# A nanobody against an Eph ligand-binding domain

The nanobody covers a surface of an Eph ligand-binding domain-containing protein that is built mostly from strands. Hydrophobic and sulfur-containing side chains lie among small polar ones, bordered by an acidic stretch, scattered basic residues and a largely nonpolar loop.

Target sequence: NDTRYVLSYHSWEEVSGYDDSMSPIRTYQVCNVRQPNQNNWLRTDFIPRKGVLRVYVELKFSVRDCASIPNIPGSCKETFNLFYYESDGDTATDNSPLWRENPYVKVDTIAPDESFSLLEAGRINTKVRSFGPLSRDGFYLAFQDLGACMSLISVRVFFKKCSTTIANFSVPSSLHLLCCSEEQHTNIVSRTGGRER

Starting nanobody: QVQLQESGGGLVQPGGSLRLSCAASGSISIALPAGWYRQTPGNQRELVATIFFFDMTNYADSLKGRFTISRENAENTVYLQMNSLKPEDTAIYYCKYNLLGSGGDDADYWGQGTQVTVSS

This is the structural model for those sequences.
């Protein structure tokens, strides 16, 4: 039957493509669904905190349903894990910090929406998560695959900054205008680890 | 922006073969799934085949062994090879891509459809 035993699938791979307006995108894909004990990590570049305390992350991804794969092992997954790691400066390397929970902090396990129609097979899922409070200069995001077949299509980081304009403490006698605006960062860079040896 | 054009349909006798093509006017993202669907009057579109990441394929159970989906990235084209055709395969065949939208969320892009008729 259709078994994929390709050595190139033992870690996250960068795959370039385009959106519907011909703007280039970079995606990251992994599909070692027939090999047990998968532990594949992907990490962003350093992302400055810029003084915010809570970070929001929007993930767009597609995951192949395990039930649709013939003779699939029970080790096949349909989820991946989101982590972050705070740092004072851009200090991370391929070997530090270690590719595991602690020092990475788990935000959540990310799953696709349930599908009730074959017309929705392979659709892009969008999930938003947040974490905080942060105290260091910035952070890294990391993604852990434990045996799914998936494509991480877009990672957008945004902050809700609220400006506090307290200039007229005496006049409007308390009018403090607190505005929140979103700033977006999308940083996916190739740093992989956590291969089984 | 991206426009999809199906071709290769037509009239064929039972037991015959056809190869459908879906050519994209723009670039096709290998990162995203593509597929073929079919529809008869009064019914919902049904899955025929999809091609996923790493060229993994999925077929409707009733069509395994007779139909094969493939793609050629250099030609921005997805194909459906249909063999051993039966009268019940008569339908309008549509290709679909799910693409990331530059101004928002993802969107499904459907071709115009190509008629396949299997009759003696």

All structures and effects described here come from computation, not experiment. In the starting model, CDR1 lies across the strands, CDR2 covers target Gln29, Cys31 and Arg64, and CDR3 reaches from target Asp20 to Ile124.

## CDR1 and CDR3 along the acidic stretch

The first mutant combines Pro33Val and Gly101His, and predicted affinity rises. Pro33 rests on target Gly122, whereas valine only grazes Ala121 and Gly122. His101 lightly touches target Asp19 and Ile25. These contacts hardly explain the gain, but the nanobody shifts, bringing its Ile30 against target Val15 and Ser16, so the benefit may be indirect. This becomes the best design so far.

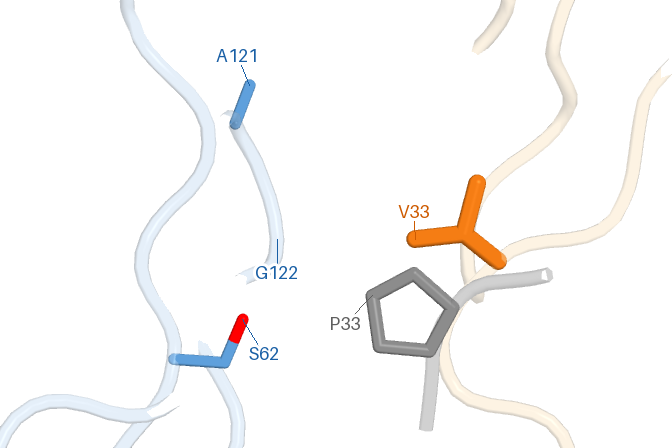
Pro33Val beside target Ser62, Ala121 and Gly122, with the old side chain gray, the new one orange and target residues blue. Here and below, any dashes link polar atoms that lie close in one sampled model; the description keeps to bonds found in a majority of the models.

Adding Ile30Asn and Ser102Leu is predicted to be severely damaging. No reliable pose emerges, leaving only the old contacts as evidence. Ile30 lies against target Val15, Ser16 and Ile25, a mostly nonpolar spot that probably suits an amide poorly. Leucine also lacks the hydroxyl with which Ser102 hydrogen-bonds to target Asp19.

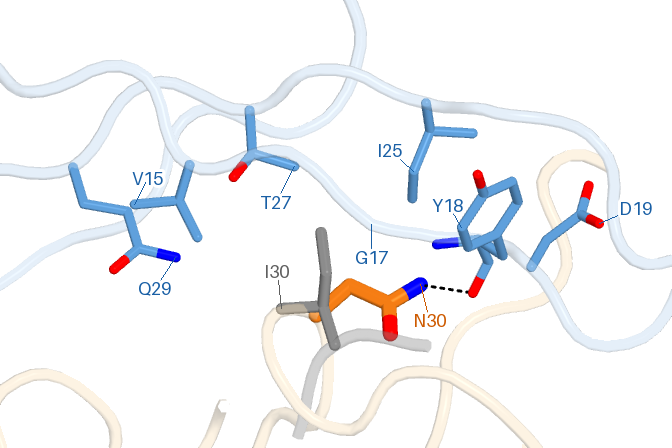
Ile30Asn among target Val15, Tyr18, Ile25 and Thr27.

## CDR2 on the strands

With Phe54Pro and His101Ser, predicted affinity falls sharply, and the nanobody cannot be placed with confidence. Phe54 covers target Glu13, Gln29, Val30 and Cys31, while His101 makes little contact. Trading that broad ring for a small, backbone-restricting proline seems the likelier cause.

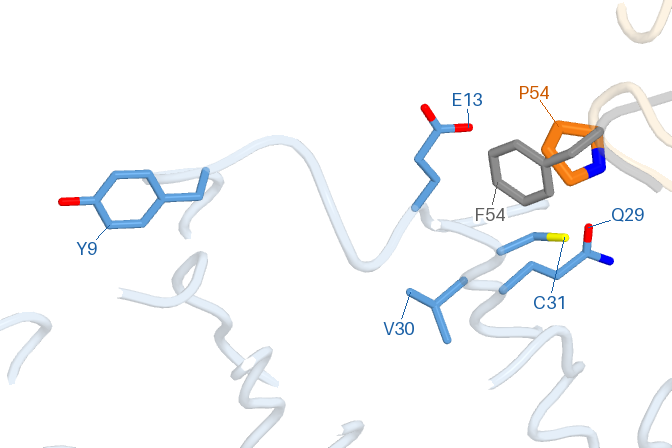
Phe54Pro near target Glu13, Gln29, Val30 and Cys31.

The modelled interface improves with Ser27His, Phe53Ile and Asn58Asp. His27 keeps serine's contact with target Asp20. Ile53 meets the same target residues as phenylalanine, namely Gln29, Cys149, Met150 and Ser151, so an aromatic ring appears unnecessary there. Asp58 now leans on target Leu118, and the nanobody's Phe52 picks up target Cys149. The credit cannot be divided, and all three changes are carried forward.

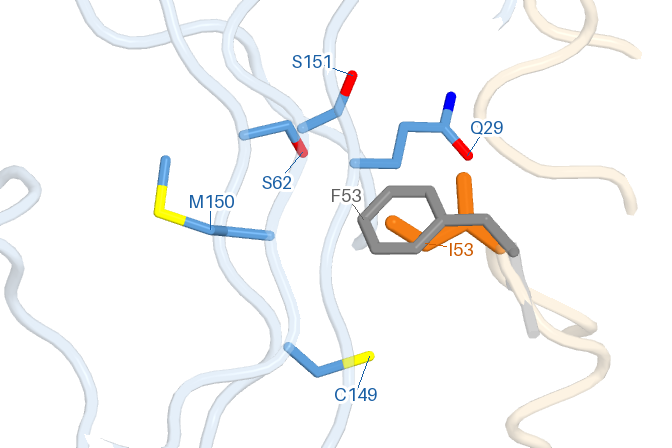
Phe53Ile with target Gln29, Cys149, Met150 and Ser151.

Phe54Ser with Thr57Val is predicted to impair binding greatly. The model yields no dependable arrangement. Serine is probably too small to replace the ring over target Gln29, Val30 and Cys31. Thr57 bonds to target Arg64 through its backbone, which valine could in principle also do, though it might alter the local conformation.

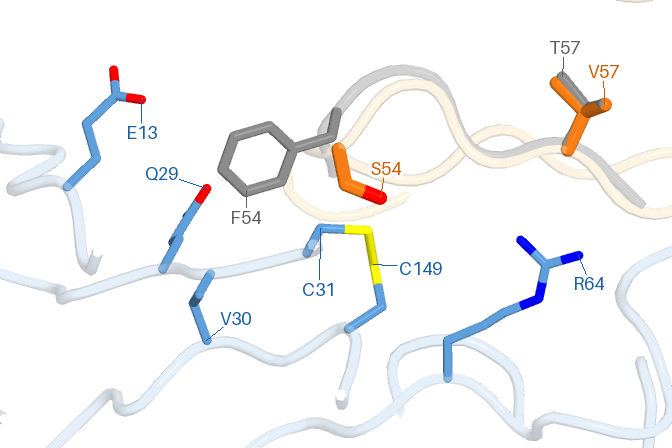
Phe54Ser and Thr57Val laid onto the earlier design's pose, near target Gln29, Cys31 and Arg64.

For Ile53Leu plus Gly104Glu, predicted affinity is much lower. Leucine keeps target Gln29, Met150 and Ser151 but loses Cys149, suggesting that the position of the side-chain branch matters. Glu104 gains a hydrogen bond to target Ser154, while the nanobody's Ser102 loses its side-chain bond to target Asp19. Replacing a flexible glycine may also strain CDR3.

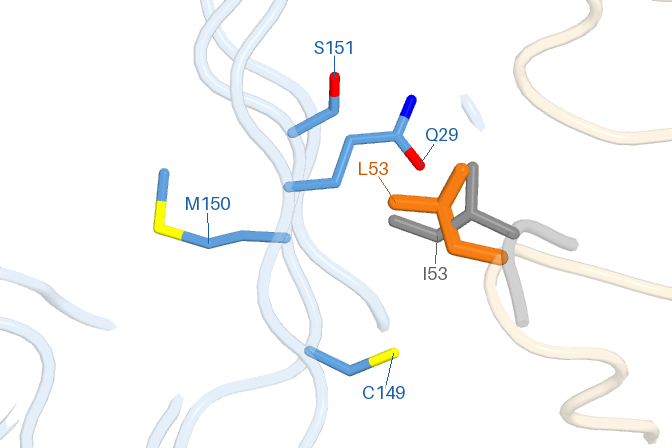
Ile53Leu beside target Gln29, Cys149, Met150 and Ser151.

## CDR3 and the charged borders

Together, Ala31Val and Ser102Gly are predicted to be advantageous. Neither residue at position 31 touches the target consistently. Gly102 gives up serine's side-chain bond to target Asp19 and its contact with Ser23, but keeps the backbone bond to Asp19. The gains lie elsewhere: nanobody His27, Leu32 and His101 settle against target Tyr18, Ser62 and Asp19, respectively, perhaps because the loops seat better. This mutant is now the best design so far.

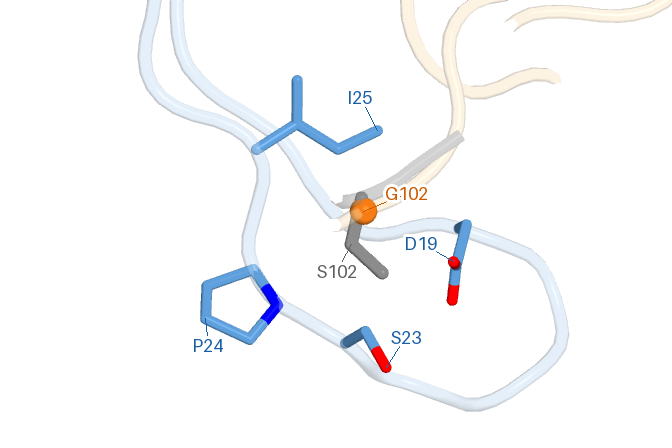
Ser102Gly near target Asp19, Ser23, Pro24 and Ile25.

Predicted affinity falls with Thr57Glu and His101Glu. Glu57 preserves the backbone bond to target Arg64. Glu101, however, only brushes target Asp19, where histidine sat closely, and neighbouring Gly102 loses its bond to that aspartate. Repulsion between the carboxylates is a plausible reason.

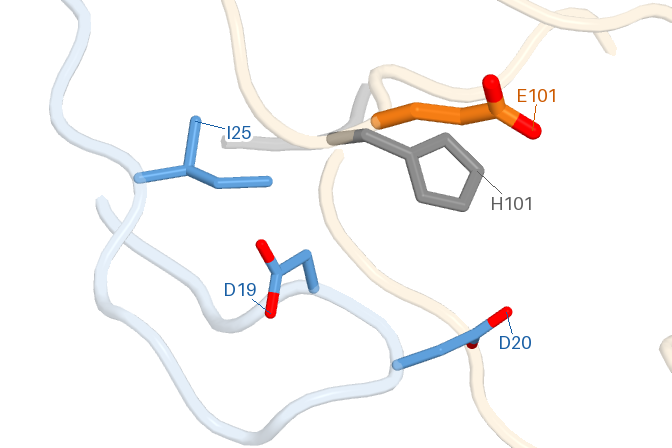
His101Glu beside target Asp19, Asp20 and Ile25.

With Leu32Pro and Asp105Arg, the modelled interface deteriorates markedly. Leu32 spans target Ser62, Gly122, Ile124 and Ile153, of which proline retains Ser62 and Ile153. Asp105 forms a salt bridge with target Lys60, which the positively charged arginine cannot make. The pose shifts too, and nanobody His27 loses its hydrogen bonds to the backbone of target Tyr18 and Asp19. Either change could be responsible.

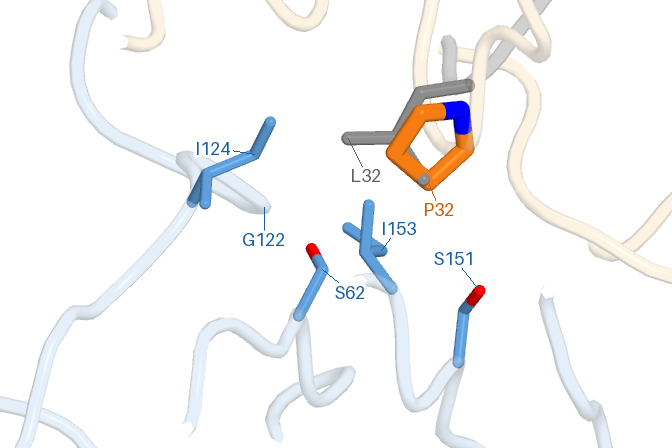
Leu32Pro among target Ser62, Gly122, Ile124 and Ile153.

## The patch around target Cys149 and Arg64

The Ile53Met and Asp58Thr mutant has lower predicted affinity. Methionine, like leucine, misses target Cys149. Thr58 sits closer to target Arg64 and Ser68 than aspartate does, and Arg64 gains a hydrogen bond with nanobody Thr50 while losing the one to Thr57's backbone. Hydrophobicity alone may not be enough at position 53.

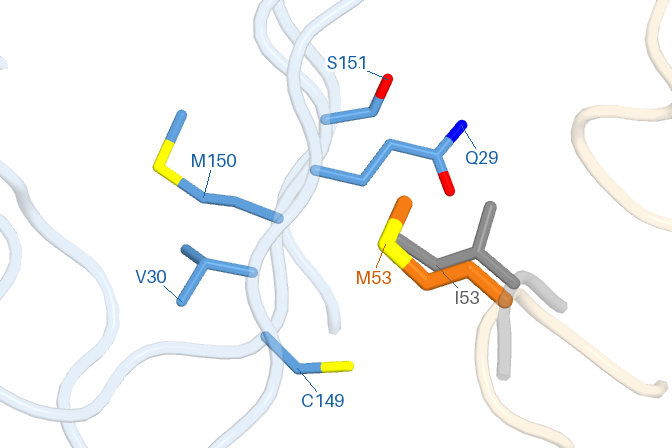
Ile53Met with target Gln29, Cys149, Met150 and Ser151.

Combining Leu32Ile, Phe52Gln and Gly102Lys is predicted to be very damaging. Of leucine's partners, Ile32 keeps only target Ile124. Phe52 lies over target Ser62, Val63, Arg64 and Cys149, whereas glutamine merely skims Arg64 and Ala121. Lys102 contacts target Asp19 and moves its backbone bond to Asp20, while nanobody His27 again loses its hydrogen bonds. Any attraction to the acidic stretch apparently cannot offset these losses.

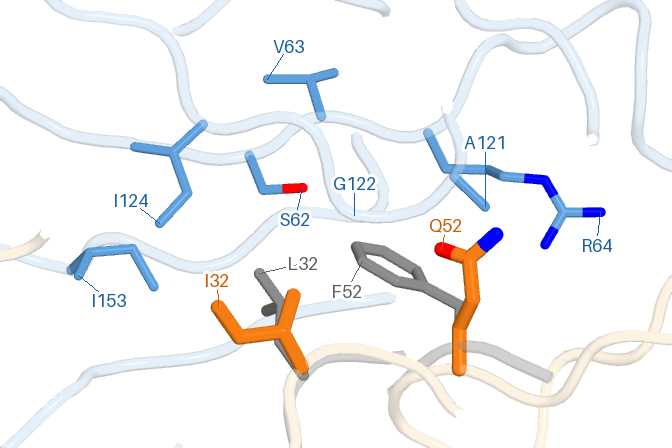
Leu32Ile and Phe52Gln near target Ser62, Arg64, Ile124 and Ile153.

Predicted affinity falls steeply with Ile53Ser, Phe54Pro and Thr57Val. Ser53 scarcely reaches target Gln29 and Cys31, and neither Pro54 nor Val57 holds a stable contact. Nanobody Asp58 gains a salt bridge to target Arg64, but the one between nanobody Asp105 and target Lys60 disappears. Stripping away CDR2's hydrophobic packing probably dominates.

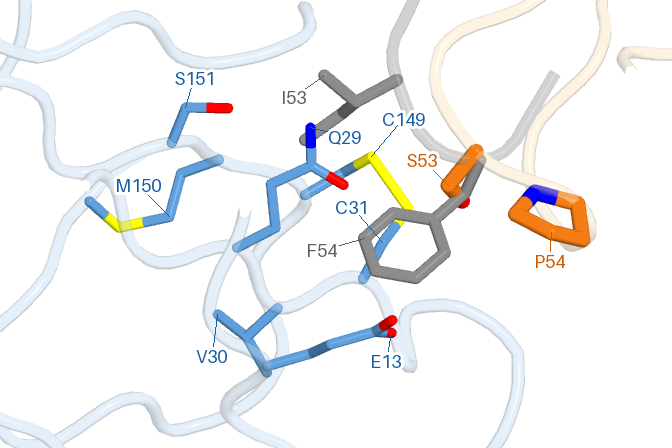
Ile53Ser and Phe54Pro beside target Gln29, Cys31 and Cys149.

## The loops near target Ala121, Asp19 and Ile25

Val33Pro, Thr50Val and Gly102Glu together are predicted to impair binding severely. The resulting placement is too uncertain to read. In the best design so far, Val33 rests on target Ala121 and Gly122, Thr50 grazes target Ala121, and Gly102 bonds to target Asp19. The starting nanobody accommodates Pro33, so proline alone is no obvious explanation.

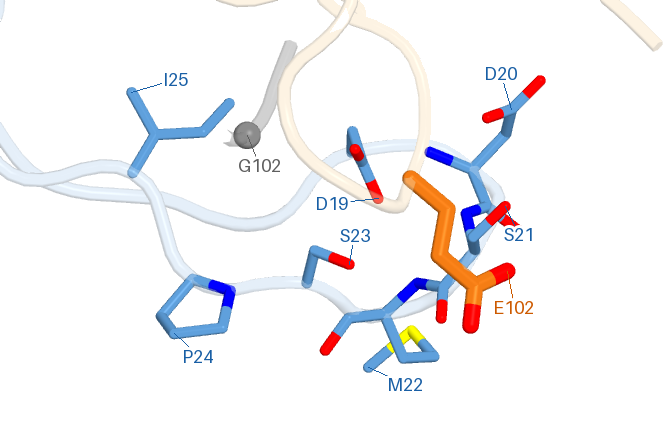
Gly102Glu laid onto the earlier design's pose, near target Asp19, Asp20 and Ser23.

His101Tyr with Gly102Glu is predicted to be tolerated, leaving modelled affinity about level, and is not carried forward. Tyrosine takes over histidine's contact with target Asp19. Glu102 keeps the backbone bond to that residue and touches target Ser23, despite bringing like charges together. This points toward Val33Pro or Thr50Val in the previous mutant, unless tyrosine compensates here.

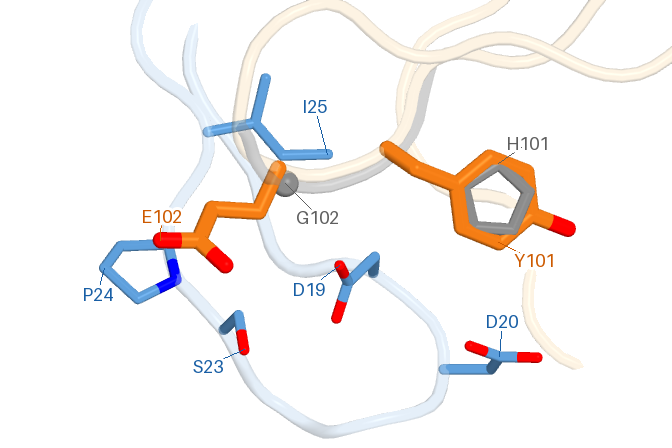
Gly102Glu and His101Tyr beside target Asp19, Asp20, Ser23 and Ile25.

With Ser29Asn, Leu100Asn and Gly104Asp, predicted affinity is far lower, and no trustworthy complex results. Ser29 and Gly104 make only glancing contacts, but Leu100 nestles against target Ile25 and Ile153. Asparagine probably suits those isoleucines poorly, although an acid replacing Gly104 is again a suspect.

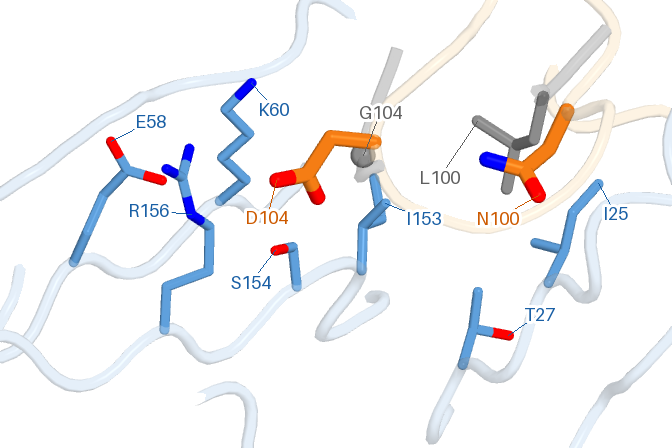
Leu100Asn and Gly104Asp laid onto the earlier design's pose, near target Ile25, Lys60 and Ile153.

## The outer edge of CDR2

The modelled interface deteriorates greatly with Met56Tyr and Thr57His. Met56 fits against target Cys31 and Ile69, whereas tyrosine meets target Val6 and Leu7 instead. His57 lacks the backbone bond to target Arg64, and nanobody Ile53 loses target Cys149. The rigid rings may simply not fit where the originals do.

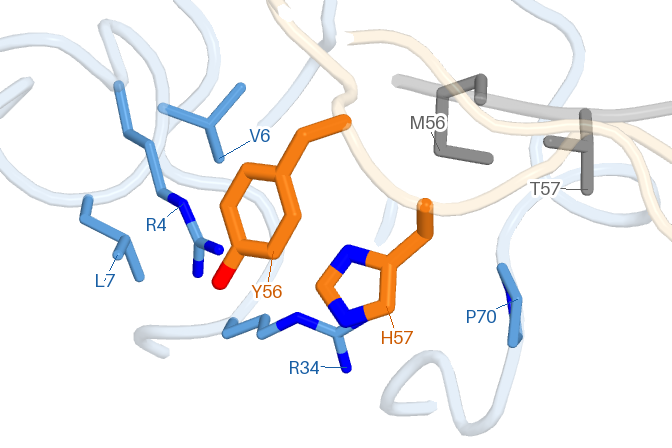
Met56Tyr and Thr57His, with the old binder laid onto the new pose, near target Val6, Leu7 and Pro70.

## The interface as a whole

The best design overall carries Ser27His, Ala31Val, Pro33Val, Phe53Ile, Asn58Asp, Gly101His and Ser102Gly. Its predicted affinity is far higher than the starting nanobody's, and its interface is modelled with confidence.

Final sequence: QVQLQESGGGLVQPGGSLRLSCAASGHISIVLVAGWYRQTPGNQRELVATIFIFDMTDYADSLKGRFTISRENAENTVYLQMNSLKPEDTAIYYCKYNLLHGGGDDADYWGQGTQVTVSS

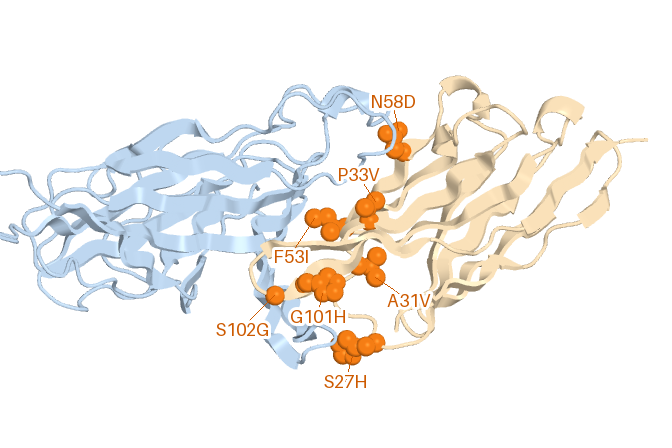
The final complex, with the target pale blue, the nanobody pale orange and side chains that differ from the start as orange spheres.

Every mutant combines changes, so preferences at single positions are inferences. The predictions favor a hydrophobic CDR2: aromatic Phe52 over target Ser62 to Arg64, β-branched Ile53 against target Cys149, aromatic Phe54 over target Gln29 to Cys31, and flexible Met56 beside target Ile69. They also favor aliphatic side chains at nanobody positions 30, 32, 33 and 100, covering the target's exposed isoleucines and nonpolar loop.

Around that core, they favor His27 bonding to the backbone of target Tyr18 and Asp19, Thr57's backbone holding target Arg64, and Asp105 pairing with target Lys60. Nanobody positions 101 and 102 allow some variety, with a ring at 101 and a backbone bond from 102 to target Asp19. They disfavor proline or small polar residues in the hydrophobic core, rings at positions 56 and 57, acids at 101 or 104, and a positive charge facing target Lys60.